Student: The target is a DNA cytosine methyltransferase from Bacillota: MRKEWRFGRPQRILYSFEIMKILELFAGTRSIGKAFESQEHEVFSVEWDKKHKNIDWYADIGKISAVEILEKFGKPDVIWASPDCSSYSIAAISHHRKKESDGNLAPVSDYAKFCDEVNQHVLRLIEELNPKYYFIENPRSGMRKMNFMKGLPRYTVTYCQYGDTRMKPTDIWTNHPSPRFKPMCKNGAPCHVSAPRGSKTGTQGLKGSVERSRIPEKLCKHIVSICEMKASEKDE

The starting nanobody is: QLQLVESGGGLVQAGGSMRLSCAASGTFSLYSMGWHRQAPGKQRELVAKIILGIEDYDDSVKGRFTISRDNTKNTVYLQMNSLKVEDTAVYYCAAEDFYDIGKEYWGQGTQVTVSS

Predicted starting complex, target first:
């Protein structure tokens, strides 16, 4: 009885998904890549910082081309990008940017210009590679106000809704038609532990930056599941 | 600096199908590509647009028209199904520079005529 049940498990038969190819940009700890690999999908991880392990290609993402990606990996079905650009943070805006009359945060420092160029390059890679789904993740900050981002579909999640102790409001831009993210929680709700303002153990710091950049496992599994499901046909 | 050339228009009976093509050439950038139409005596109106795989349609064509993009050919398509007489118009391909708001490029248009 157990052998027949495992042998004919209906959940594997009922899921009509194909093995997907995932391009993981700014891979870091590979939280997303590991979640896709756990469901036997192919992942190609790109990261510039050699401190990160198990990266397929160490490269400056602002300088790589779609042709190089096609040669090394092929056409991705999903692109995940989590650029770590602090020039968009509330604390950094006055130093790196000037607010324009339309609300755009124009870059004034070389670092802010670099951040914008990298993110614009990511958009060009997504357009050229034409994946079924893309996801661009960044902590909720000034990036949502940039003219090159504000016209794209955006969702905000809180990590505590996905099993993390941190609230950590996070923006996700995606073309997925129905990503079904859980509603944001509010600061101080019982699902998380609030970080004190001015805490020495806040979200910034060298050793803490690796841990703070981790994506909750439940969120990663959710991303995998919405990429595996067939979306409803539009008006058919 | 961007040139757009439409093709595929013509005469079709109501209920029929037609595919329009728009080949793009010129300056490299990120463009929101789309189709507009202008019926006789009417103002030009957006029909469909696409950028980063995100499709947007006018309500009058949802479920009947499909926009798509082939980046290897720099070509955008409009597949028009279940055509109605009110779809009769000149159809224009348009590109809007995603980074330079207000910078637009237009094709010369192709006539679509739907007969009853």
């Amino acid at each position: 009885m157990r052998k027949e049940w495992r042998f004919g498990r209906p959940q594997r038969i009922l899921y009509s998904f194909e093995i997907m190819k995932i391009l993981e940009l700014f891979a870091g700890t590979r939280s997303i890549g590991k979640a896709f690999e756990s469901q036997e999908h192919e992942v190609f991880s790109v990261e510039w910082d050699k401190k990160h392990k198990n990266i397929d290609w160490y490269a400056d993402i602002g300088k790589i081309s779609a042709v190089e990606i096609l040669e090394k990996f092929g056409k991705p079905d999903v692109i995940w990008a989590s650029p770590d650009c602090s020039s968009y943070s509330i604390a950094a805006i006055s130093h790196h940017r000037k607010k324009e009359s339309d609300g755009n945060l124009a870059p004034v420092s070389d670092y802010a210009k670099f951040c914008d160029e990298v993110n614009q390059h990511v958009l060009r890679l997504i357009e050229e590679l034409n994946p079924k789904y893309y996801f661009i993740e960044n902590p909720r900050s000034g990036m949502r106000k940039m003219n090159f981002m504000k016209g794209l579909p955006r969702y905000t999640v809180t990590y505590c809704q996905y099993g993390d102790t941190r609230m950590k409001p996070t923006d996700i831009w995606t073309n997925h038609p129905s990503p079904r993210f859980k509603p944001m929680c509010k600061n101080g709700a019982p699902c998380h532990v609030s970080a004190p303002r001015g805490s020495k153990t806040g979200t910034q710091g060298l050793k803490g930056s690796v841990e703070r950049s981790r994506i909750p496992e439940k969120l990663c599994k959710h991303i995998v599941s919405i990429c595996e499901m067939k979306a409803s046909e539009k008006d058919e | 600096q961007l040139q757009l050339v439409e093709s595929g228009g013509g005469l079709v009976q109501a209920g029929g199908s037609m595919r329009l093509s728009c080949a793009a050439s010129g300056t490299f950038s990120l463009y929101s590509m789309g189709w507009h139409r202008q019926a006789p005596g009417k103002q030009r109106e957006l029909v469909a647009k696409i950028i980063l795989g995100i499709e947007d349609y006018d309500d009058s064509v949802k479920g009947r028209f499909t926009i798509s993009r082939d980046n290897t050919k720099n070509t955008v398509y409009l597949q028009m199904n279940s055509l109605k007489v009110e779809d009769t118009a000149v159809y224009y391909c348009a590109a809007e520079d995603f980074y330079d708001i207000g910078k637009e490029y237009w094709g010369q248009g192709t006539q679509v005529t739907v007969s009853s």

Tutor: The structures and binding outcomes here are all computer predictions, not measurements.

Student: The first trial changes L to G at binder position 52, numbering sequentially along the chain. The leucine touches target L123, I126, E127, Y134 and L152, with a backbone hydrogen bond to E127. How does the variant fare against the starting design?

Tutor: It is predicted to fare far worse, and no reliable bound arrangement emerges. Glycine probably leaves a largely hydrophobic patch uncovered. The starting design remains the incumbent, our best so far.

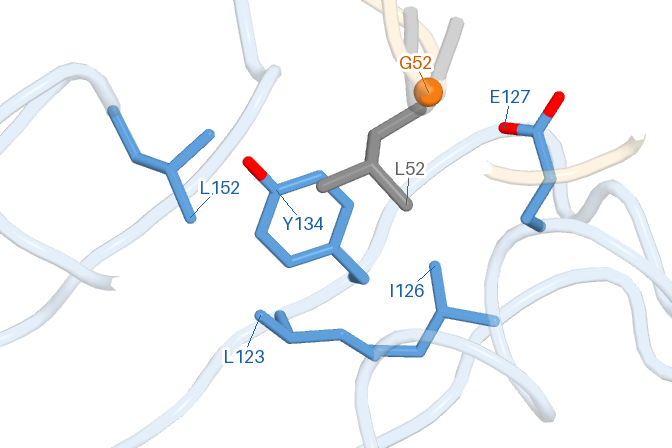
L to G at position 52, overlaid on the earlier pose, with the old residue gray, the new orange, and target L123, I126, E127, Y134 and L152 blue. Here and below, any dashes link polar atoms that lie close in one sampled model; the description keeps to bonds found in a majority of the models.

Student: Next is I to Q at position 51, where isoleucine only grazes target E127. Is the target held more firmly?

Tutor: Yes, more firmly in the prediction, making this the incumbent. Q51 only brushes target E127, G151 and L152, but the binder shifts. Its S29 reaches target E128, its N71 gains a hydrogen bond to target E127 as its L30 draws away, and its F98 trades target F148 and L152 for L123. The benefit may come from that repositioning.

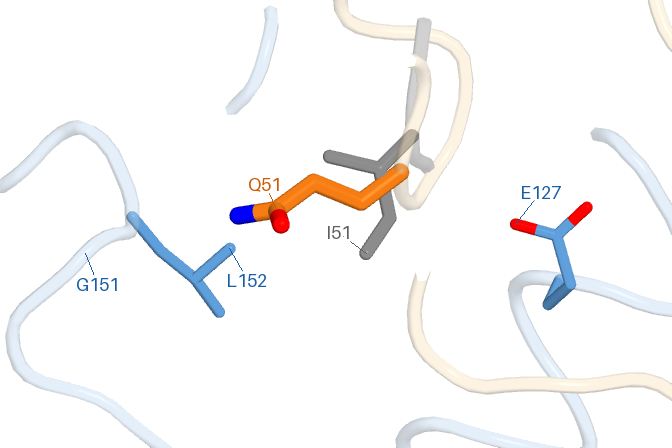
I to Q at position 51, with target E127, G151 and L152.

Student: Does I to V at position 54, with D to S at position 97, leave binding intact? I54 rests against target P153 and N175, and D97 forms a salt bridge with target R124.

Tutor: No, predicted binding is badly impaired, with no dependable pose. Losing the salt bridge is a plausible cause, but this trial cannot separate the two changes.

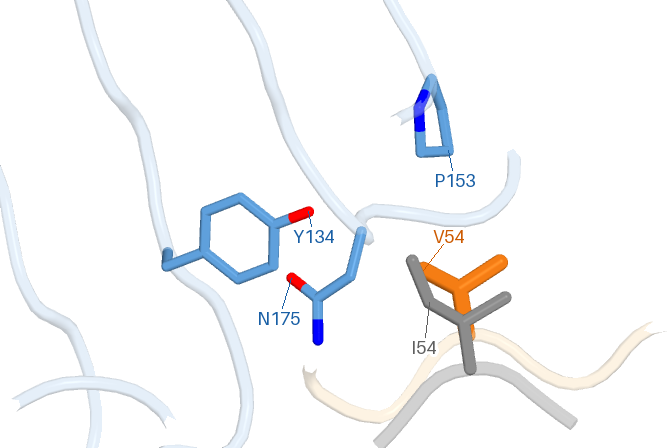
I to V at position 54, with target Y134, P153 and N175.

Student: How does S to N at position 29 compare with the incumbent? The serine lies against target E128.

Tutor: It is predicted to fare worse. Asparagine still touches E128, but binder F28 loses target R124. The larger side chain may disturb this loop, CDR1.

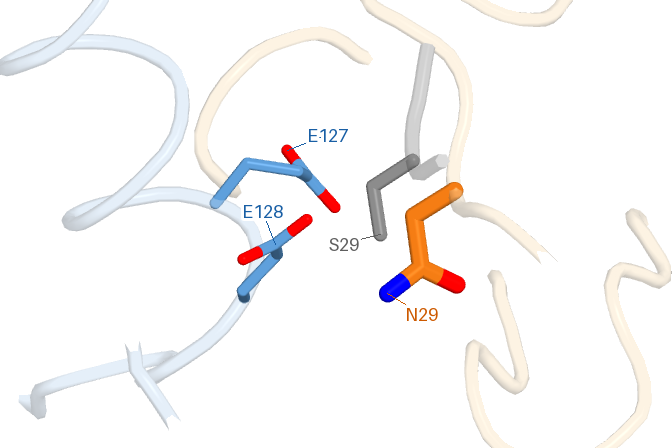
S to N at position 29, with target E127 and E128.

Student: Does S to T at position 29, at that same contact with target E128, give a firmer hold?

Tutor: No, the modelled hold is far weaker. Threonine touches target E127 and E128, while binder Y99 and I101 gain target F148 and N147, respectively. However, binder F28 and F98 both lose target R124, and F98 also loses E127. Those losses along the target's helix may outweigh the gains.

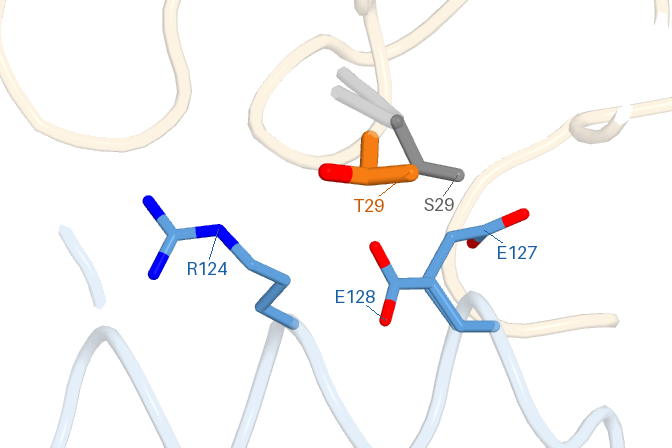
S to T at position 29, with target R124, E127 and E128.

Student: And does S to R at position 29, again beside target E128, leave binding intact?

Tutor: No, it greatly impairs predicted binding. Arginine forms a salt bridge with E128 but also lies against target R124, where the positive charges likely repel. Binder F28 loses that target arginine, and binder Y99 loses target Q120.

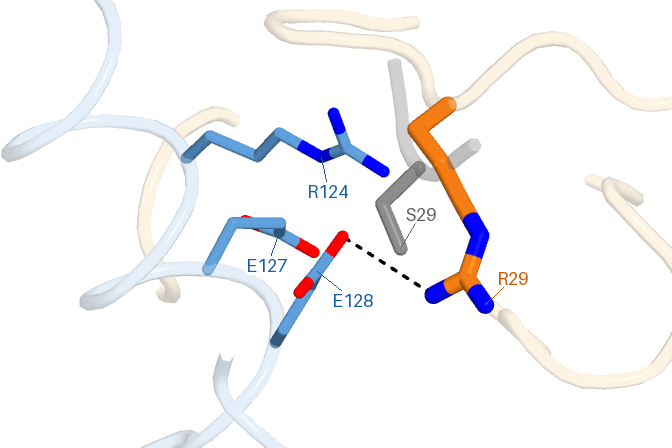
S to R at position 29, with target R124, E127 and E128.

Student: How does S to T at position 29 fare together with Y to K at position 31? The serine contacts target E128, and the tyrosine only skims target L123, F148 and L152.

Tutor: The pair is predicted to fare better and joins the incumbent. T29 touches target E127 and hydrogen bonds to E128, while K31 lies against target F148 and hydrogen bonds to its backbone. Binder I101 gains target N147, though binder F28 loses target R124 and binder L52 loses its packing against target E127.

Threonine alone does poorly, so lysine makes the difference here. Its flexible chain and terminal amine may anchor the loop to a backbone carbonyl on the target.

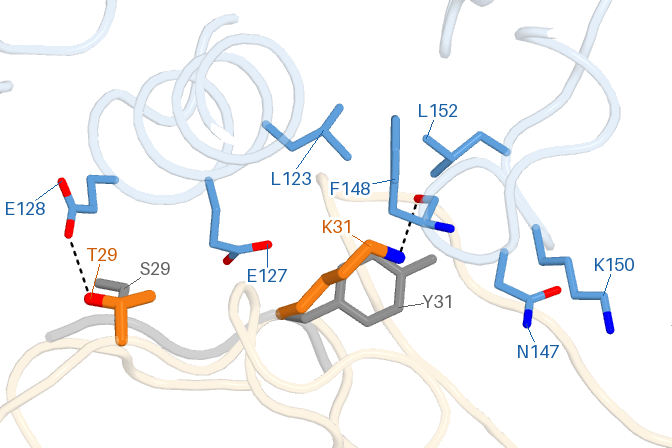
S to T at position 29 and Y to K at position 31, with target residues including E127, E128 and F148.

Student: Now take T to H at position 29 and L to K at position 52. T29 hydrogen bonds to target E128, and L52 nestles among target L123, I126, Y134 and L152. Is the target bound more firmly?

Tutor: No, far less firmly by prediction, and the binder's placement is uncertain. Burying lysine's charge in a hydrophobic patch is probably costly, though histidine may contribute too.

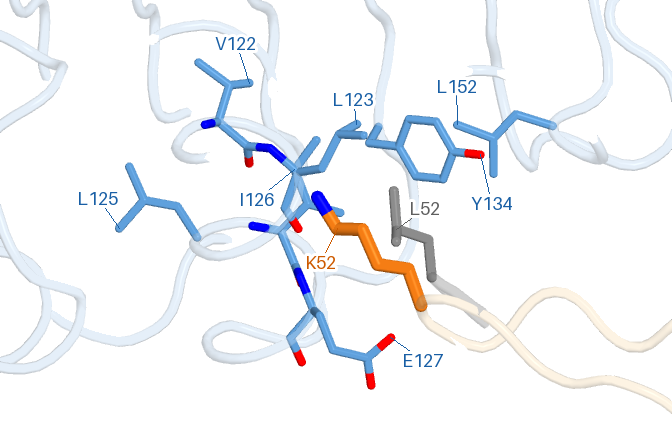
L to K at position 52, overlaid on the earlier pose, with target residues including L123, I126, Y134 and L152.

Student: Does I to V at position 54 alone preserve binding? The isoleucine contacts target P153 and N175.

Tutor: Yes, predicted binding is essentially untouched. Valine keeps both contacts, so isoleucine's extra carbon seems dispensable. The incumbent retains I54.

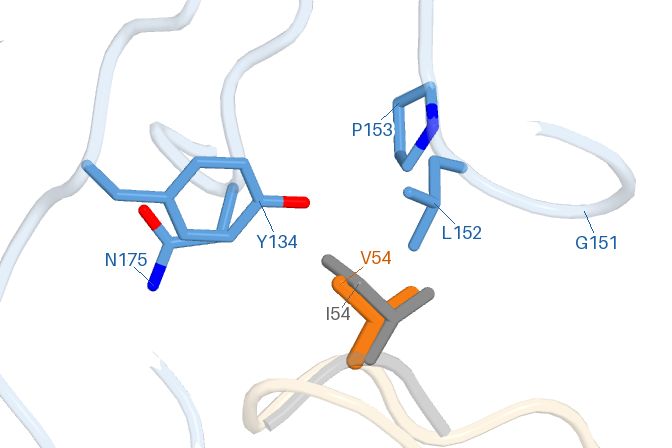
I to V at position 54, with target residues including P153 and N175.

Student: How does Q to E at position 51 fare? In the incumbent, glutamine hydrogen bonds to the backbone of target K150 and touches L152.

Tutor: Far worse in the prediction, with no trustworthy pose. Glutamate has a similar shape but cannot donate a hydrogen bond, and its negative charge would probably face a backbone carbonyl oxygen.

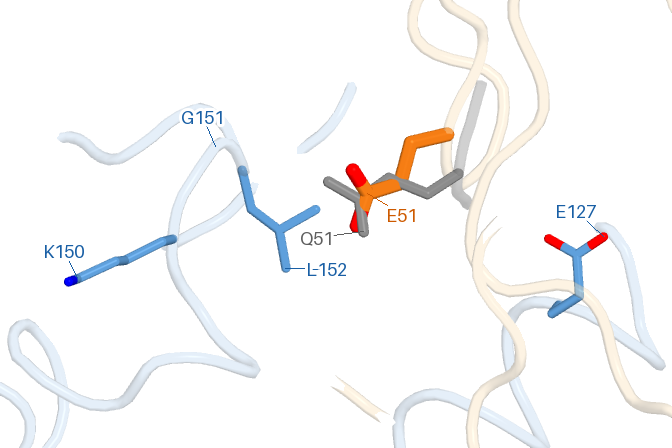
Q to E at position 51, with target E127, K150, G151 and L152.

Student: Does L to H at position 30, with K to M at position 31, tighten the hold? L30 grazes target E127, and K31 bonds to the backbone of target F148.

Tutor: No, the computed hold is much looser. H30 just brushes target R124, and M31 finds no lasting contact. Binder L52 regains its packing against target E127, but binder F98 loses target L123 and R124, and binder I101 loses target F148. Removing lysine's amine could explain this, though neither change is isolated.

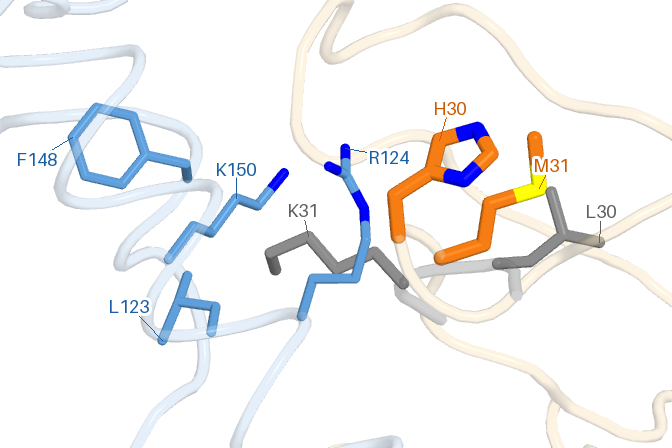
L to H at position 30 and K to M at position 31, with target L123, R124, F148 and K150.

Student: Does Y to N at position 99 leave binding intact? The tyrosine leans on target R124.

Tutor: No, predicted binding falls sharply. Asparagine hardly reaches R124. Binder T29 loses target E127 and its hydrogen bond to E128, while binder L52 trades packing against target L123 for E127. The aromatic ring may brace the arginine and steady the wider interface.

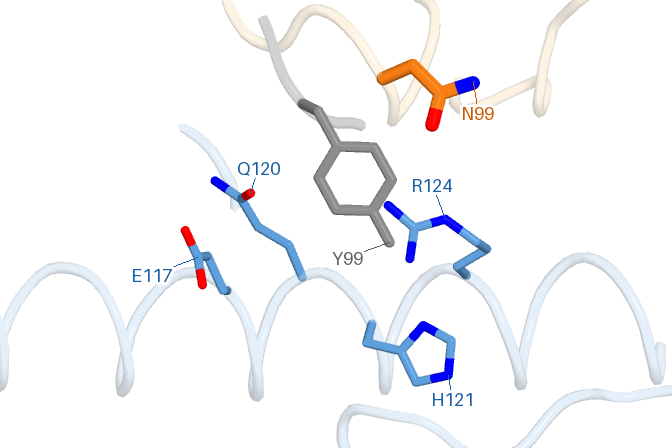
Y to N at position 99, with target E117, Q120, H121 and R124.

Student: How does Q to Y at position 51 fare with F to D at position 98? Q51 engages target K150 and L152, and F98 covers target L123, R124 and E127.

Tutor: It is expected to fare far worse, and no convincing complex emerges. Aspartate replaces a broad nonpolar surface with a negative charge near target E127, while tyrosine may not fit glutamine's place. Either could be responsible.

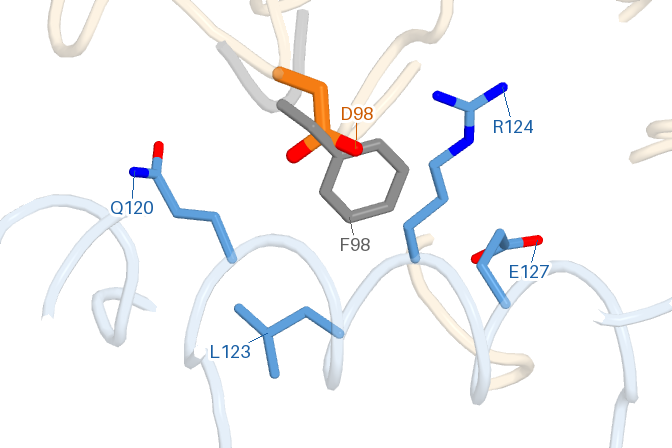
F to D at position 98, overlaid on the earlier pose, with target Q120, L123, R124 and E127.

Student: Is binding firmer with L to I at position 30 and I to Q at position 54? L30 skims target E127, and I54 meets target P153 and N175.

Tutor: No, it is predicted to be far weaker, with the pose unresolved. Polar glutamine may suit the proline surface poorly, or isoleucine's branching near the backbone may strain CDR1.

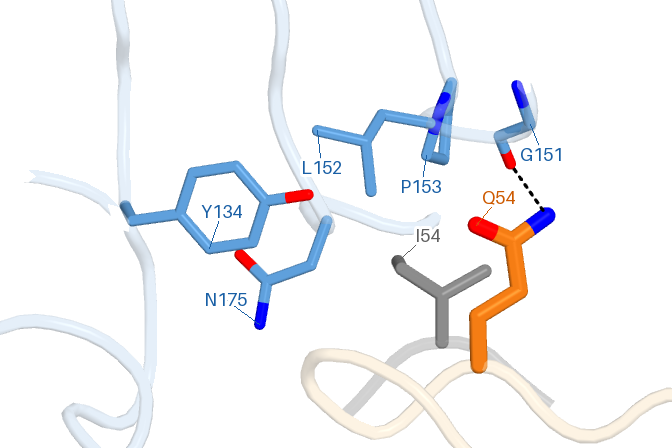
I to Q at position 54, with target residues including Y134, P153 and N175.

Student: Does D to S at position 97 alone leave binding intact? In this incumbent, the aspartate has no stable target contact.

Tutor: Yes, and it improves predicted binding, so it is carried forward. Serine makes no lasting contact either, but binder Y99 gains a hydrogen bond to target R124, suggesting an indirect adjustment of their loop, CDR3. Unlike in the earlier paired trial, D97 has no salt bridge to lose.

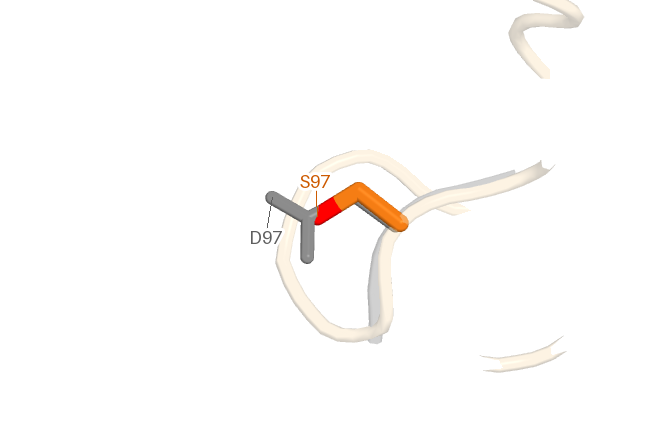
D to S at position 97, with no target residue near enough to show.

Student: How does I to V at position 54 fare with S97 in place? The isoleucine still touches target P153 and N175.

Tutor: About equally in the prediction, so the incumbent stays. Valine keeps both contacts and adds target Y134, while binder Y99 loses its hydrogen bond to target R124. The combination of V54 and S97, so costly earlier, is tolerated alongside T29 and K31.

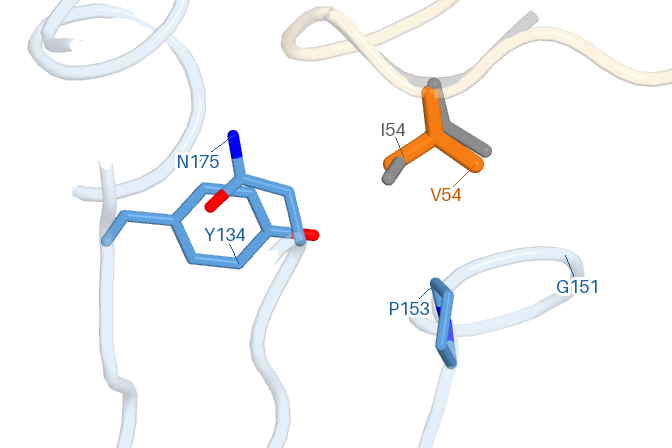
I to V at position 54, with target Y134, G151, P153 and N175.

Student: Does L to V at position 30 hold the target more firmly? The leucine has only a glancing contact with target E127.

Tutor: No, far less firmly by prediction. Valine grazes E127 too, so the contacts do not explain the drop. Leucine may help shape the loop.

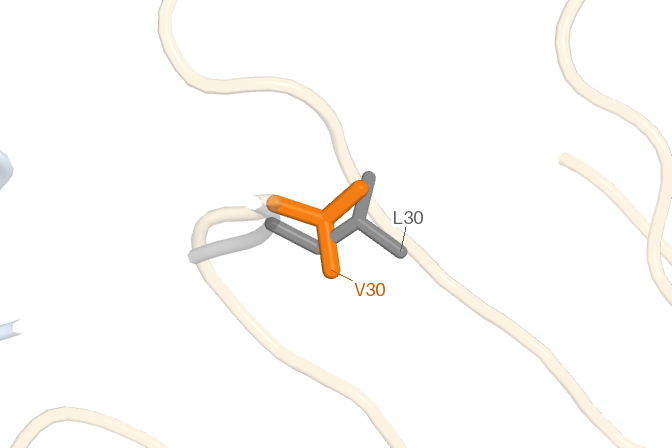
L to V at position 30, with no target residue near enough to show.

Student: Which design is best overall?

Tutor: The one with S to T at position 29, Y to K at position 31, I to Q at position 51 and D to S at position 97. It has a confidently modelled interface and is predicted to bind far better than the start: QLQLVESGGGLVQAGGSMRLSCAASGTFTLKSMGWHRQAPGKQRELVAKIQLGIEDYDDSVKGRFTISRDNTKNTVYLQMNSLKVEDTAVYYCAAESFYDIGKEYWGQGTQVTVSS

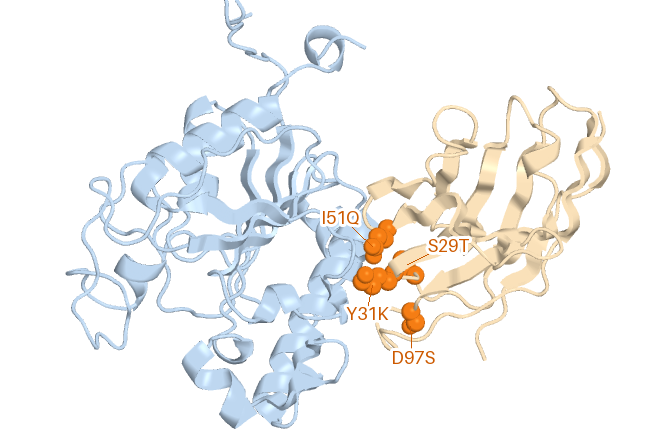
The final complex, with the target pale blue, the binder pale orange and the changed side chains as orange spheres.

Student: What does this target want from a binder?

Tutor: The predictions favor a hydrophobic core ringed by hydrogen bonds. On the binder, that means leucine at 52 against target L123, I126, Y134 and L152, isoleucine or valine at 54 against target P153, and aromatic rings at 98 and 99 beside target R124.

They also favor hydrogen bond donors, with binder K31 and Q51 reaching the backbone of target F148 and K150. Binder T29 bonds to target E128, though it is favored only alongside K31. The binder's framework R69 and N71 engage target E127, but no trial tests them.

The predictions argue for keeping binder L30, and for serine at 97 once the salt bridge there is gone. They argue against glycine at 52, glutamate at 51, arginine at 29 and asparagine at 99 and, less certainly because the changes come in pairs, against a charge at 52 or 98.